Reshaping a nanobody against a helical patch of Si:ch73-211l13.2

The surface this nanobody covered was mostly one helix, studded with aromatic and basic side chains, together with the loops beside it. It belongs to Si:ch73-211l13.2 from Nothobranchius, and the sequence used may be just one domain of that protein.

The target: MEGTSASTTLDRKNISNTAPRKAGKARCKWTDDEVKAVERHLLHFITSCKVPDKKECDSCIQAELAALKGRDWVAVKYYIHNRILTLKRKMNK

The starting nanobody: QVQLQESGGGLVQAGGSLRLSCAASGSDISGAYAGWYRQAPGKQREFVAISFDGGTEYAGSVKGRFTISRDNAKNTVYLQMNSLEPEDTAVYYCNVLEDGDQYWGQGTQVTVSA

Modelled complex:
Amino acid sequence: MEGTSASTTLDRKNISNTAPRKAGKARCKWTDDEVKAVERHLLHFITSCKVPDKKECDSCIQAELAALKGRDWVAVKYYIHNRILTLKRKMNK
Amino acid sequence: QVQLQESGGGLVQAGGSLRLSCAASGSDISGAYAGWYRQAPGKQREFVAISFDGGTEYAGSVKGRFTISRDNAKNTVYLQMNSLEPEDTAVYYCNVLEDGDQYWGQGTQVTVSA
């Protein structure tokens, strides 16, 4: 099927960030639910400044399928890495 | 606010090469994750390659054939695609992750004929 926005019936695959062609959203912001889901499993990576590997990101996604249904391991890894970089920039100030 | 424009797609014979470009505007992407996904007809989008400060990662199916690179002076990310196969036929999308969010381009078609 495709990343058309078919916002439909509830979901099952409400894949708004996969979507191509339909012009869709150029920017896919992290929602509060997605952030909470990642932090339940990976917050210690941020506080220890350690970027999770693909397996660790996949485990988080598997544990939080509902909240993270639009995200893959790259998105989760980047989120954690960006939080680490932001923390390091603040400490450097 | 980041806007992305892909180019470089087209028709090529198997074994050939193409270079895709993704020019960014509206923000400096030199510190961002920037990369490529692709979607073939009837399939879901799949990860291809990503570049970030600290390294690169590739999908297993393209390792050794595709190389991601950047030209920060042009605010542009490239995907060099060598040894192309018909299975690489897809729309290729630039993806930039910056400031906690993902940004997508409109896509460029790559078609590899046997």

All structures and outcomes here were computer predictions, and none came from an experiment. Residues are numbered sequentially along each chain, not by an antibody scheme.

At the start, the nanobody's Y37, F47 and I50 covered target D72, W73 and V74, while its CDR3 loop gathered around target Y78. Each step mutated the working design, meaning the best nanobody so far.

Step 1 was Y33F, in CDR1, where the tyrosine lay against target Y78 and H81 and hydrogen bonded to the histidine. The variant scored far below the starting design. It had no reliable placement on the target, suggesting that the hydroxyl mattered in this particular background.

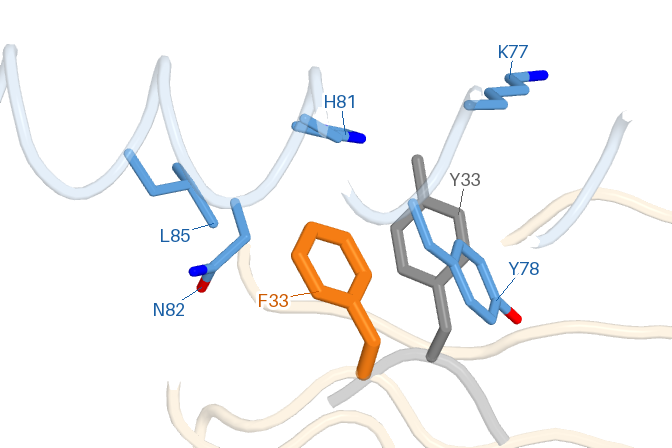
Y33F near target Y78 and H81, with the old side chain in gray, the new one in orange and target residues in blue. Throughout, dashed lines are the polar contacts of just the one model drawn; some don't hold up in repeat predictions, and the text doesn't count them.

Step 2 tried I50M+F52Q+D101W+Q102W. In CDR2, I50 touched target V74 and F52 touched target K77. In CDR3, D101 formed a salt bridge with target R27, which Q102 only grazed. The set was predicted to be very harmful, and no clear binding mode emerged. Losing both a charge pair and an aromatic contact may have contributed.

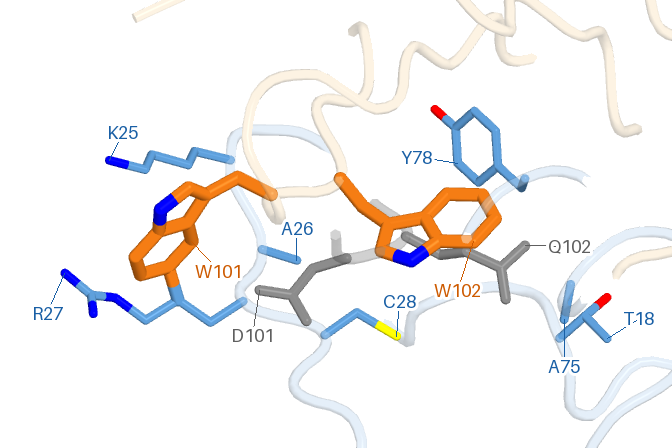
Q102W and D101W near target A26, R27 and C28.

In step 3, Y33T+L97F+G100K+Y103R replaced three neighbors of target Y78, including G100 with its backbone hydrogen bond, plus Y103, which brushed target A26. The variant was predicted to bind far more weakly and could not be placed with confidence. Removing the ring at position 33 was one possible cause among several.

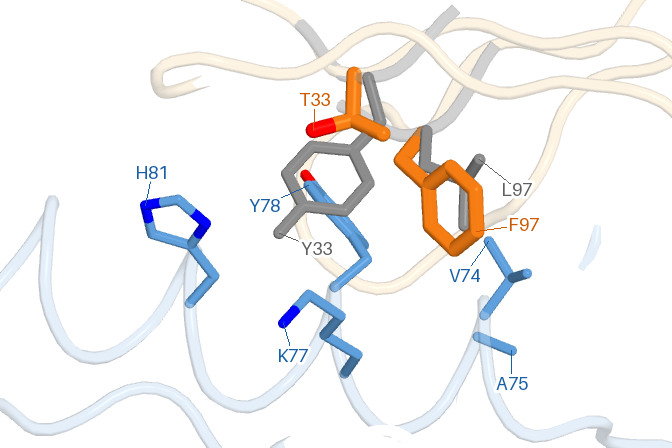
Y33T and L97F, overlaid on the earlier pose, near target V74, Y78 and H81.

Step 4 was E57Y+D101W+Q102Y+Y103D. E57 had rested on target W73, D101 had paired with target R27, and the other two had made only glancing contacts. This variant badly underperformed in silico. Its position was uncertain, so no new contacts could explain the result, although the acid facing target R27 was again gone.

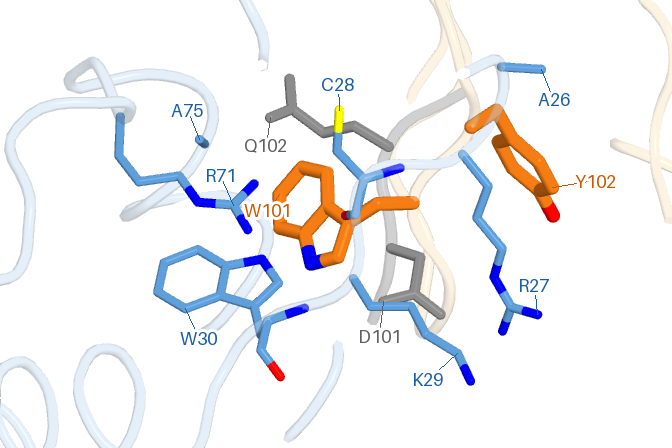
D101W and Q102Y, overlaid on the earlier pose, near target A26, R27 and C28.

Step 5 stayed within CDR3, with L97I+D99L+D101S+Y103F. The L97 side chain and D99 backbone had met target Y78, while D101 and Y103 faced target R27 and A26. The mutations were predicted to weaken binding greatly, leaving no convincing complex. Removing two acids may have been costly against such a basic surface.

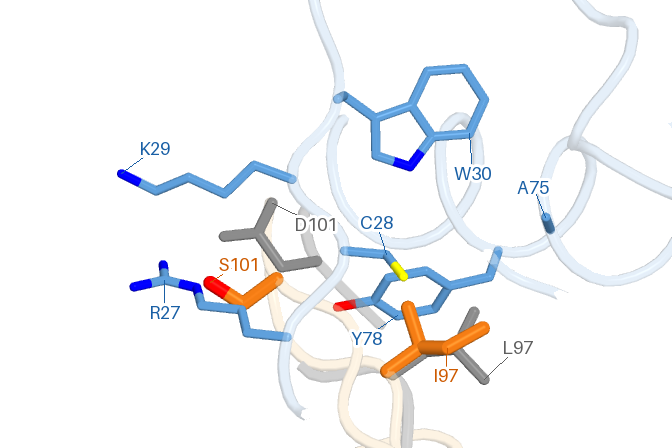
L97I and D101S, overlaid on the earlier pose, near target R27, A75 and Y78.

Step 6 combined Y33F+L97F+D99G+Q102R. The first three positions all contacted target Y78, and Q102 sat loosely by target A26, R27, C28 and R71. The variant scored far above the starting nanobody and became the working design.

In a shifted pose, F33 lay against target K77, Y78 and H81, and F97 spread over target V74, A75 and Y78. R102 formed a salt bridge with target D72 and a backbone hydrogen bond with target A26. The nanobody's E57 also paired with target K77, and its D101 and Y103 reached target K25. Broader nonpolar packing and new charge pairs probably helped, but no single mutation could take the credit. Y33F had fared poorly alone, so its effect apparently depended on its company.

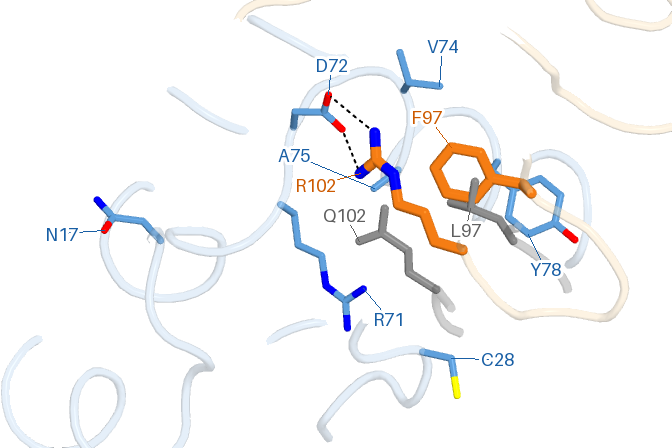
Q102R and L97F near target D72, V74, A75 and Y78.

Step 7 applied F33N+E98M+G100S+D101V to this new design. F33 had covered the target helix, E98 had skimmed target Y78, the G100 backbone had bonded to that tyrosine, and D101 had paired with target K25. Predicted binding was much weaker, with no dependable pose. The lost ring and lost salt bridge were both plausible causes.

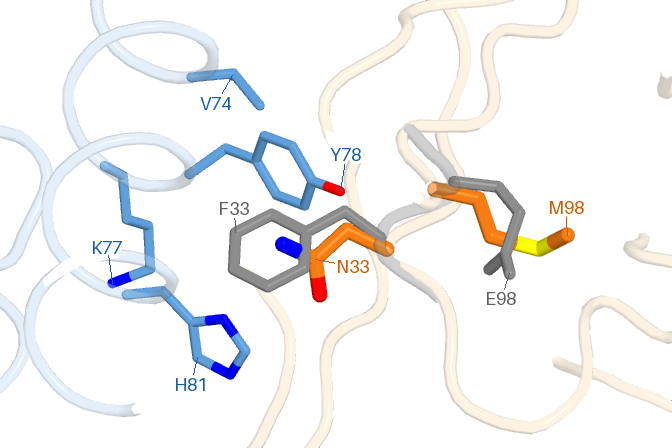
F33N and E98M, overlaid on the earlier pose, near target K77, Y78 and H81.

Step 8, R102N, changed only the arginine that held target D72 and A26. It was predicted to be very harmful, and the nanobody's placement became unclear. Asparagine is short and neutral, so the arginine's reach and charge had likely been anchoring CDR3.

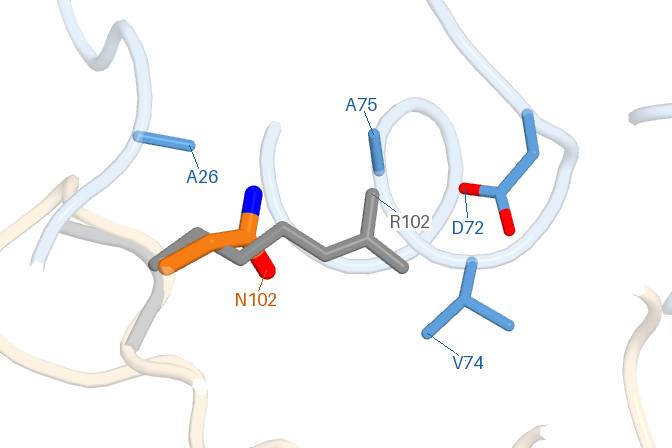
R102N, overlaid on the earlier pose, near target A26 and D72.

Step 9 was F52W+G100D. F52 had leaned on target K77, and G100 had offered its backbone to target Y78. The variant was predicted to bind more tightly, and both mutations were carried forward. W52 kept the lysine contact, while D100 made a backbone-to-backbone hydrogen bond with target C28. F97 also reached that cysteine, and E57 met target D53 and the backbone of target K54. The wider footprint may explain the gain, though neither mutation was tested alone.

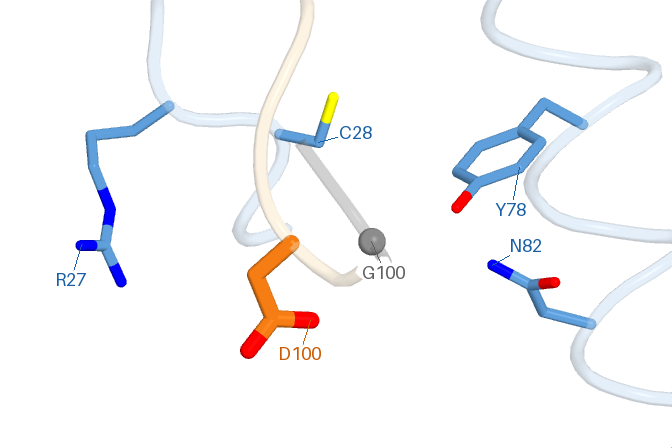
G100D near target R27, C28 and Y78.

Step 10 brought G31T+W52F+G55S+F97P. Neither glycine had a lasting target contact, W52 lay on target K77, and F97 spanned target C28, V74, A75 and Y78. The result scored far below the working design. The pose moved, and of those four partners P97 kept only Y78. F52 touched target K77 and H81, while T31 and S55 added little. Proline's small surface and constrained backbone made it a likely, but unproven, culprit.

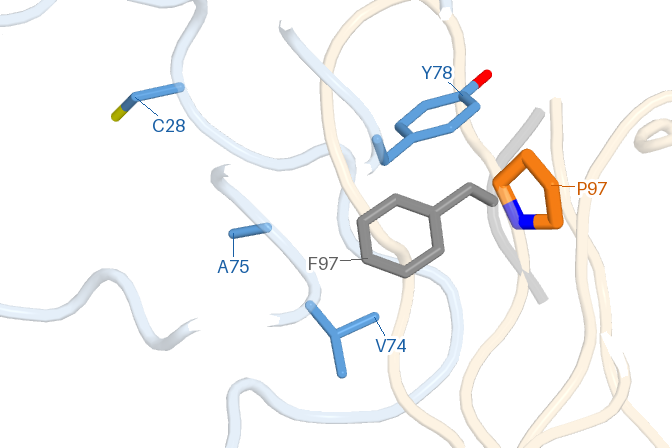
F97P near target C28, V74, A75 and Y78.

In step 11, I50F put a ring where isoleucine had nestled against target W73 and V74. It was predicted to weaken binding. F50 touched the same pair, but the nanobody's E57 lost its salt bridge to target K77 and its hydrogen bond to target K54. The extra bulk may have disturbed this neighboring polar network.

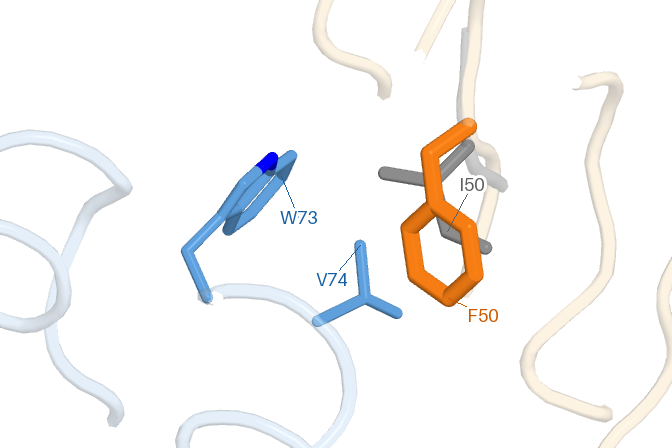
I50F beside target W73 and V74.

Step 12, E98D, shortened a CDR3 acid that had only light contact with target Y78. It outperformed the working design in silico and was kept. The nanobody shifted, and the D98 backbone hydrogen bonded to target Y78. W52 reached target V51, and F47 and E57 settled against target K54, although some contacts disappeared, including the bond from nanobody Y37 to target D72. With the charge unchanged, the benefit probably came from how the loop sat.

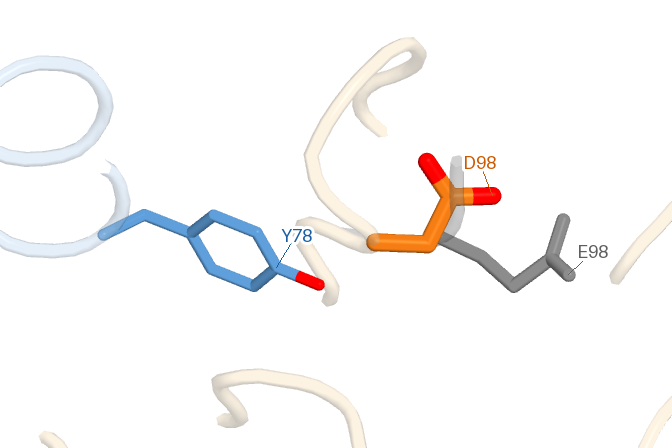
E98D beside target Y78, with the old nanobody overlaid on the new pose.

Step 13 enlarged two CDR1 residues with G31Y+F33W. G31 had just brushed target Y78, while F33 lay across target K77, Y78 and H81. The pair was predicted to be harmful. Y31 found no stable partner, and W33 added target V74 in an altered pose. The contacts did not readily explain the decline.

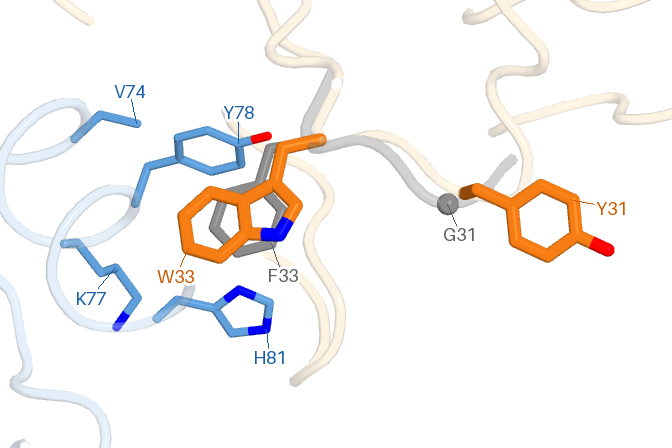
F33W and G31Y near target V74, K77, Y78 and H81, with the old nanobody overlaid on the new pose.

Step 14 was F97M, exchanging the ring over target V74, A75 and Y78 for a flexible chain. The variant was predicted to bind far more weakly. M97 reached the same residues, but the nanobody moved, separating F47, I50 and W52 from target K54, W73 and V51, respectively. A rigid ring here may have set the angle for the rest of the interface.

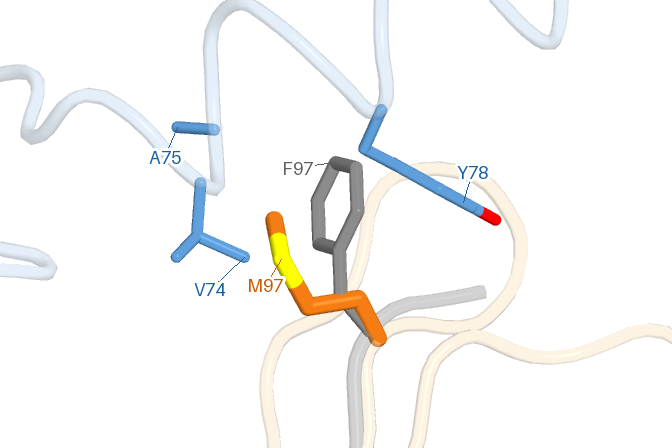
F97M near target V74, A75 and Y78, with the old nanobody overlaid on the new pose.

Step 15, F33R+G99S, changed the ring on target K77, Y78 and H81 along with a glycine at the fringe of that tyrosine. It scored far below the working design and yielded no trustworthy pose. A positive charge next to target K77 may have been unwelcome, or the loop may have needed glycine's flexibility.

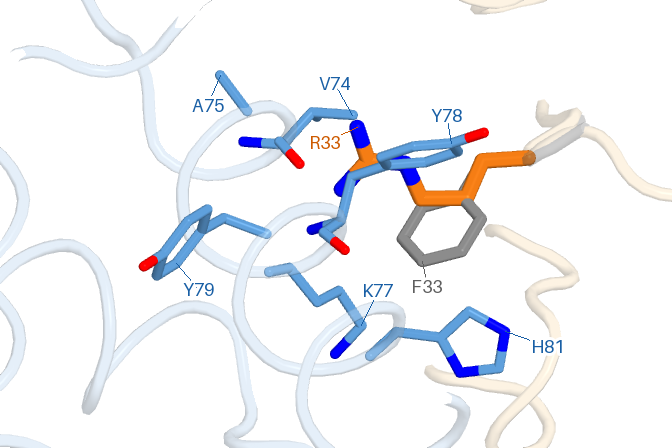
F33R, overlaid on the earlier pose, near target K77, Y78 and H81.

Step 16 tried I50Y+W52E in CDR2. I50 had contacted target W73 and V74, and W52 now covered target V51, K77 and H81. The pair was predicted to weaken binding sharply, and the complex was poorly defined. Glutamate probably could not replace tryptophan's broad face, and tyrosine may have crowded position 50.

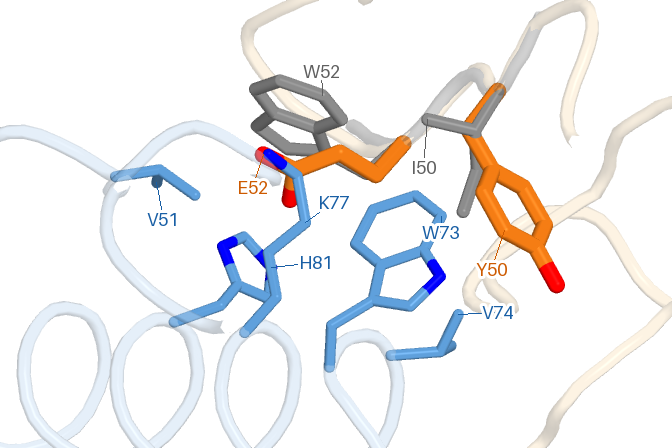
I50Y and W52E, overlaid on the earlier pose, near target V51, W73, V74 and K77.

Step 17 made the single mutation F33Q, at the contact with target K77, Y78 and H81. It underperformed by a wide margin in silico, with no settled binding mode. Like the earlier sets containing threonine, asparagine or arginine here, it suggested that this patch favored an aromatic ring, and this time no other mutation clouded the result.

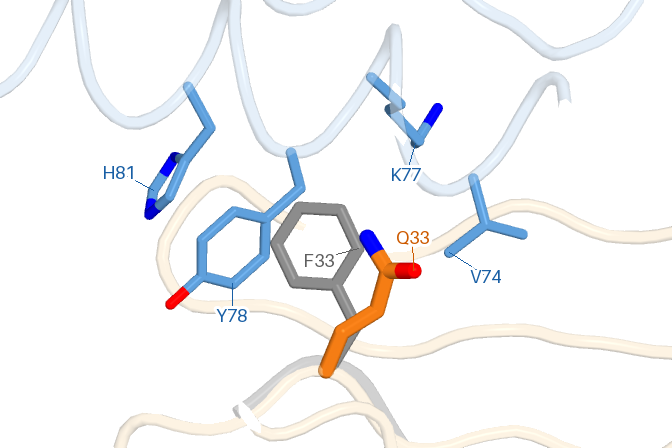
F33Q, overlaid on the earlier pose, near target K77, Y78 and H81.

Step 18 was D100W, at a CDR3 residue resting against target C28. It was predicted to be harmless, scoring about level with the working design, so D100 stayed. W100 touched target K25 as well as C28. Tolerance of such different side chains suggested that the acid itself contributed little.

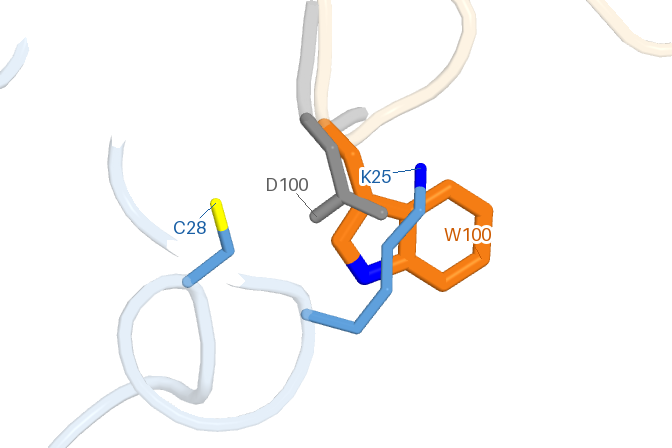
D100W near target K25 and C28, with the old nanobody overlaid on the new pose.

The best design overall came from step 12 and carried Y33F+F52W+L97F+E98D+D99G+G100D+Q102R. It scored far above the starting nanobody, and its interface was predicted with confidence.

Its sequence: QVQLQESGGGLVQAGGSLRLSCAASGSDISGAFAGWYRQAPGKQREFVAISWDGGTEYAGSVKGRFTISRDNAKNTVYLQMNSLEPEDTAVYYCNVFDGDDRYWGQGTQVTVSA

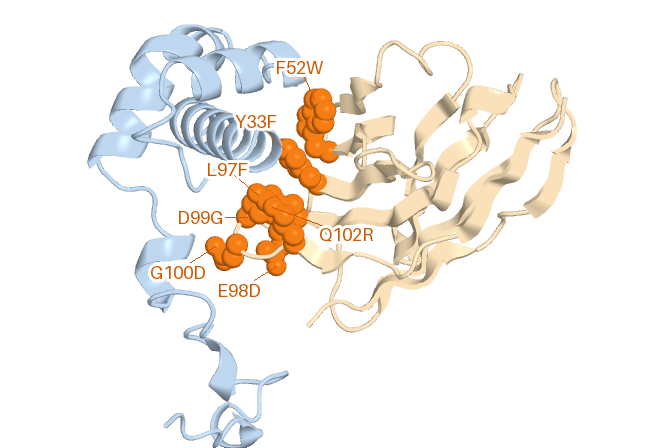
The whole final complex, with the target in pale blue, the nanobody in pale orange and side chains that differ from the start as orange spheres.

Against this target, the predictions favored aromatic cover for the helix: nanobody F33 on target K77, Y78 and H81, F97 on target V74, A75 and Y78, and W52 on target V51, K77 and H81. A compact isoleucine at position 50 suited target W73 and V74, and aspartate was preferred to glutamate at 98, where the backbone met target Y78. Charge pairs surrounded this core. Nanobody R102 with target D72 had the most direct support, while E57 with target K77 and D101 with target R21 appeared in the final model but were never tested singly.

The predictions argued against polar replacements for the ring at 33, methionine at 97, extra bulk at 50 and a short neutral residue at 102. Sets that removed the acid at 101 also fared poorly. Position 100 looked the most forgiving, accepting either a small acid or a large ring.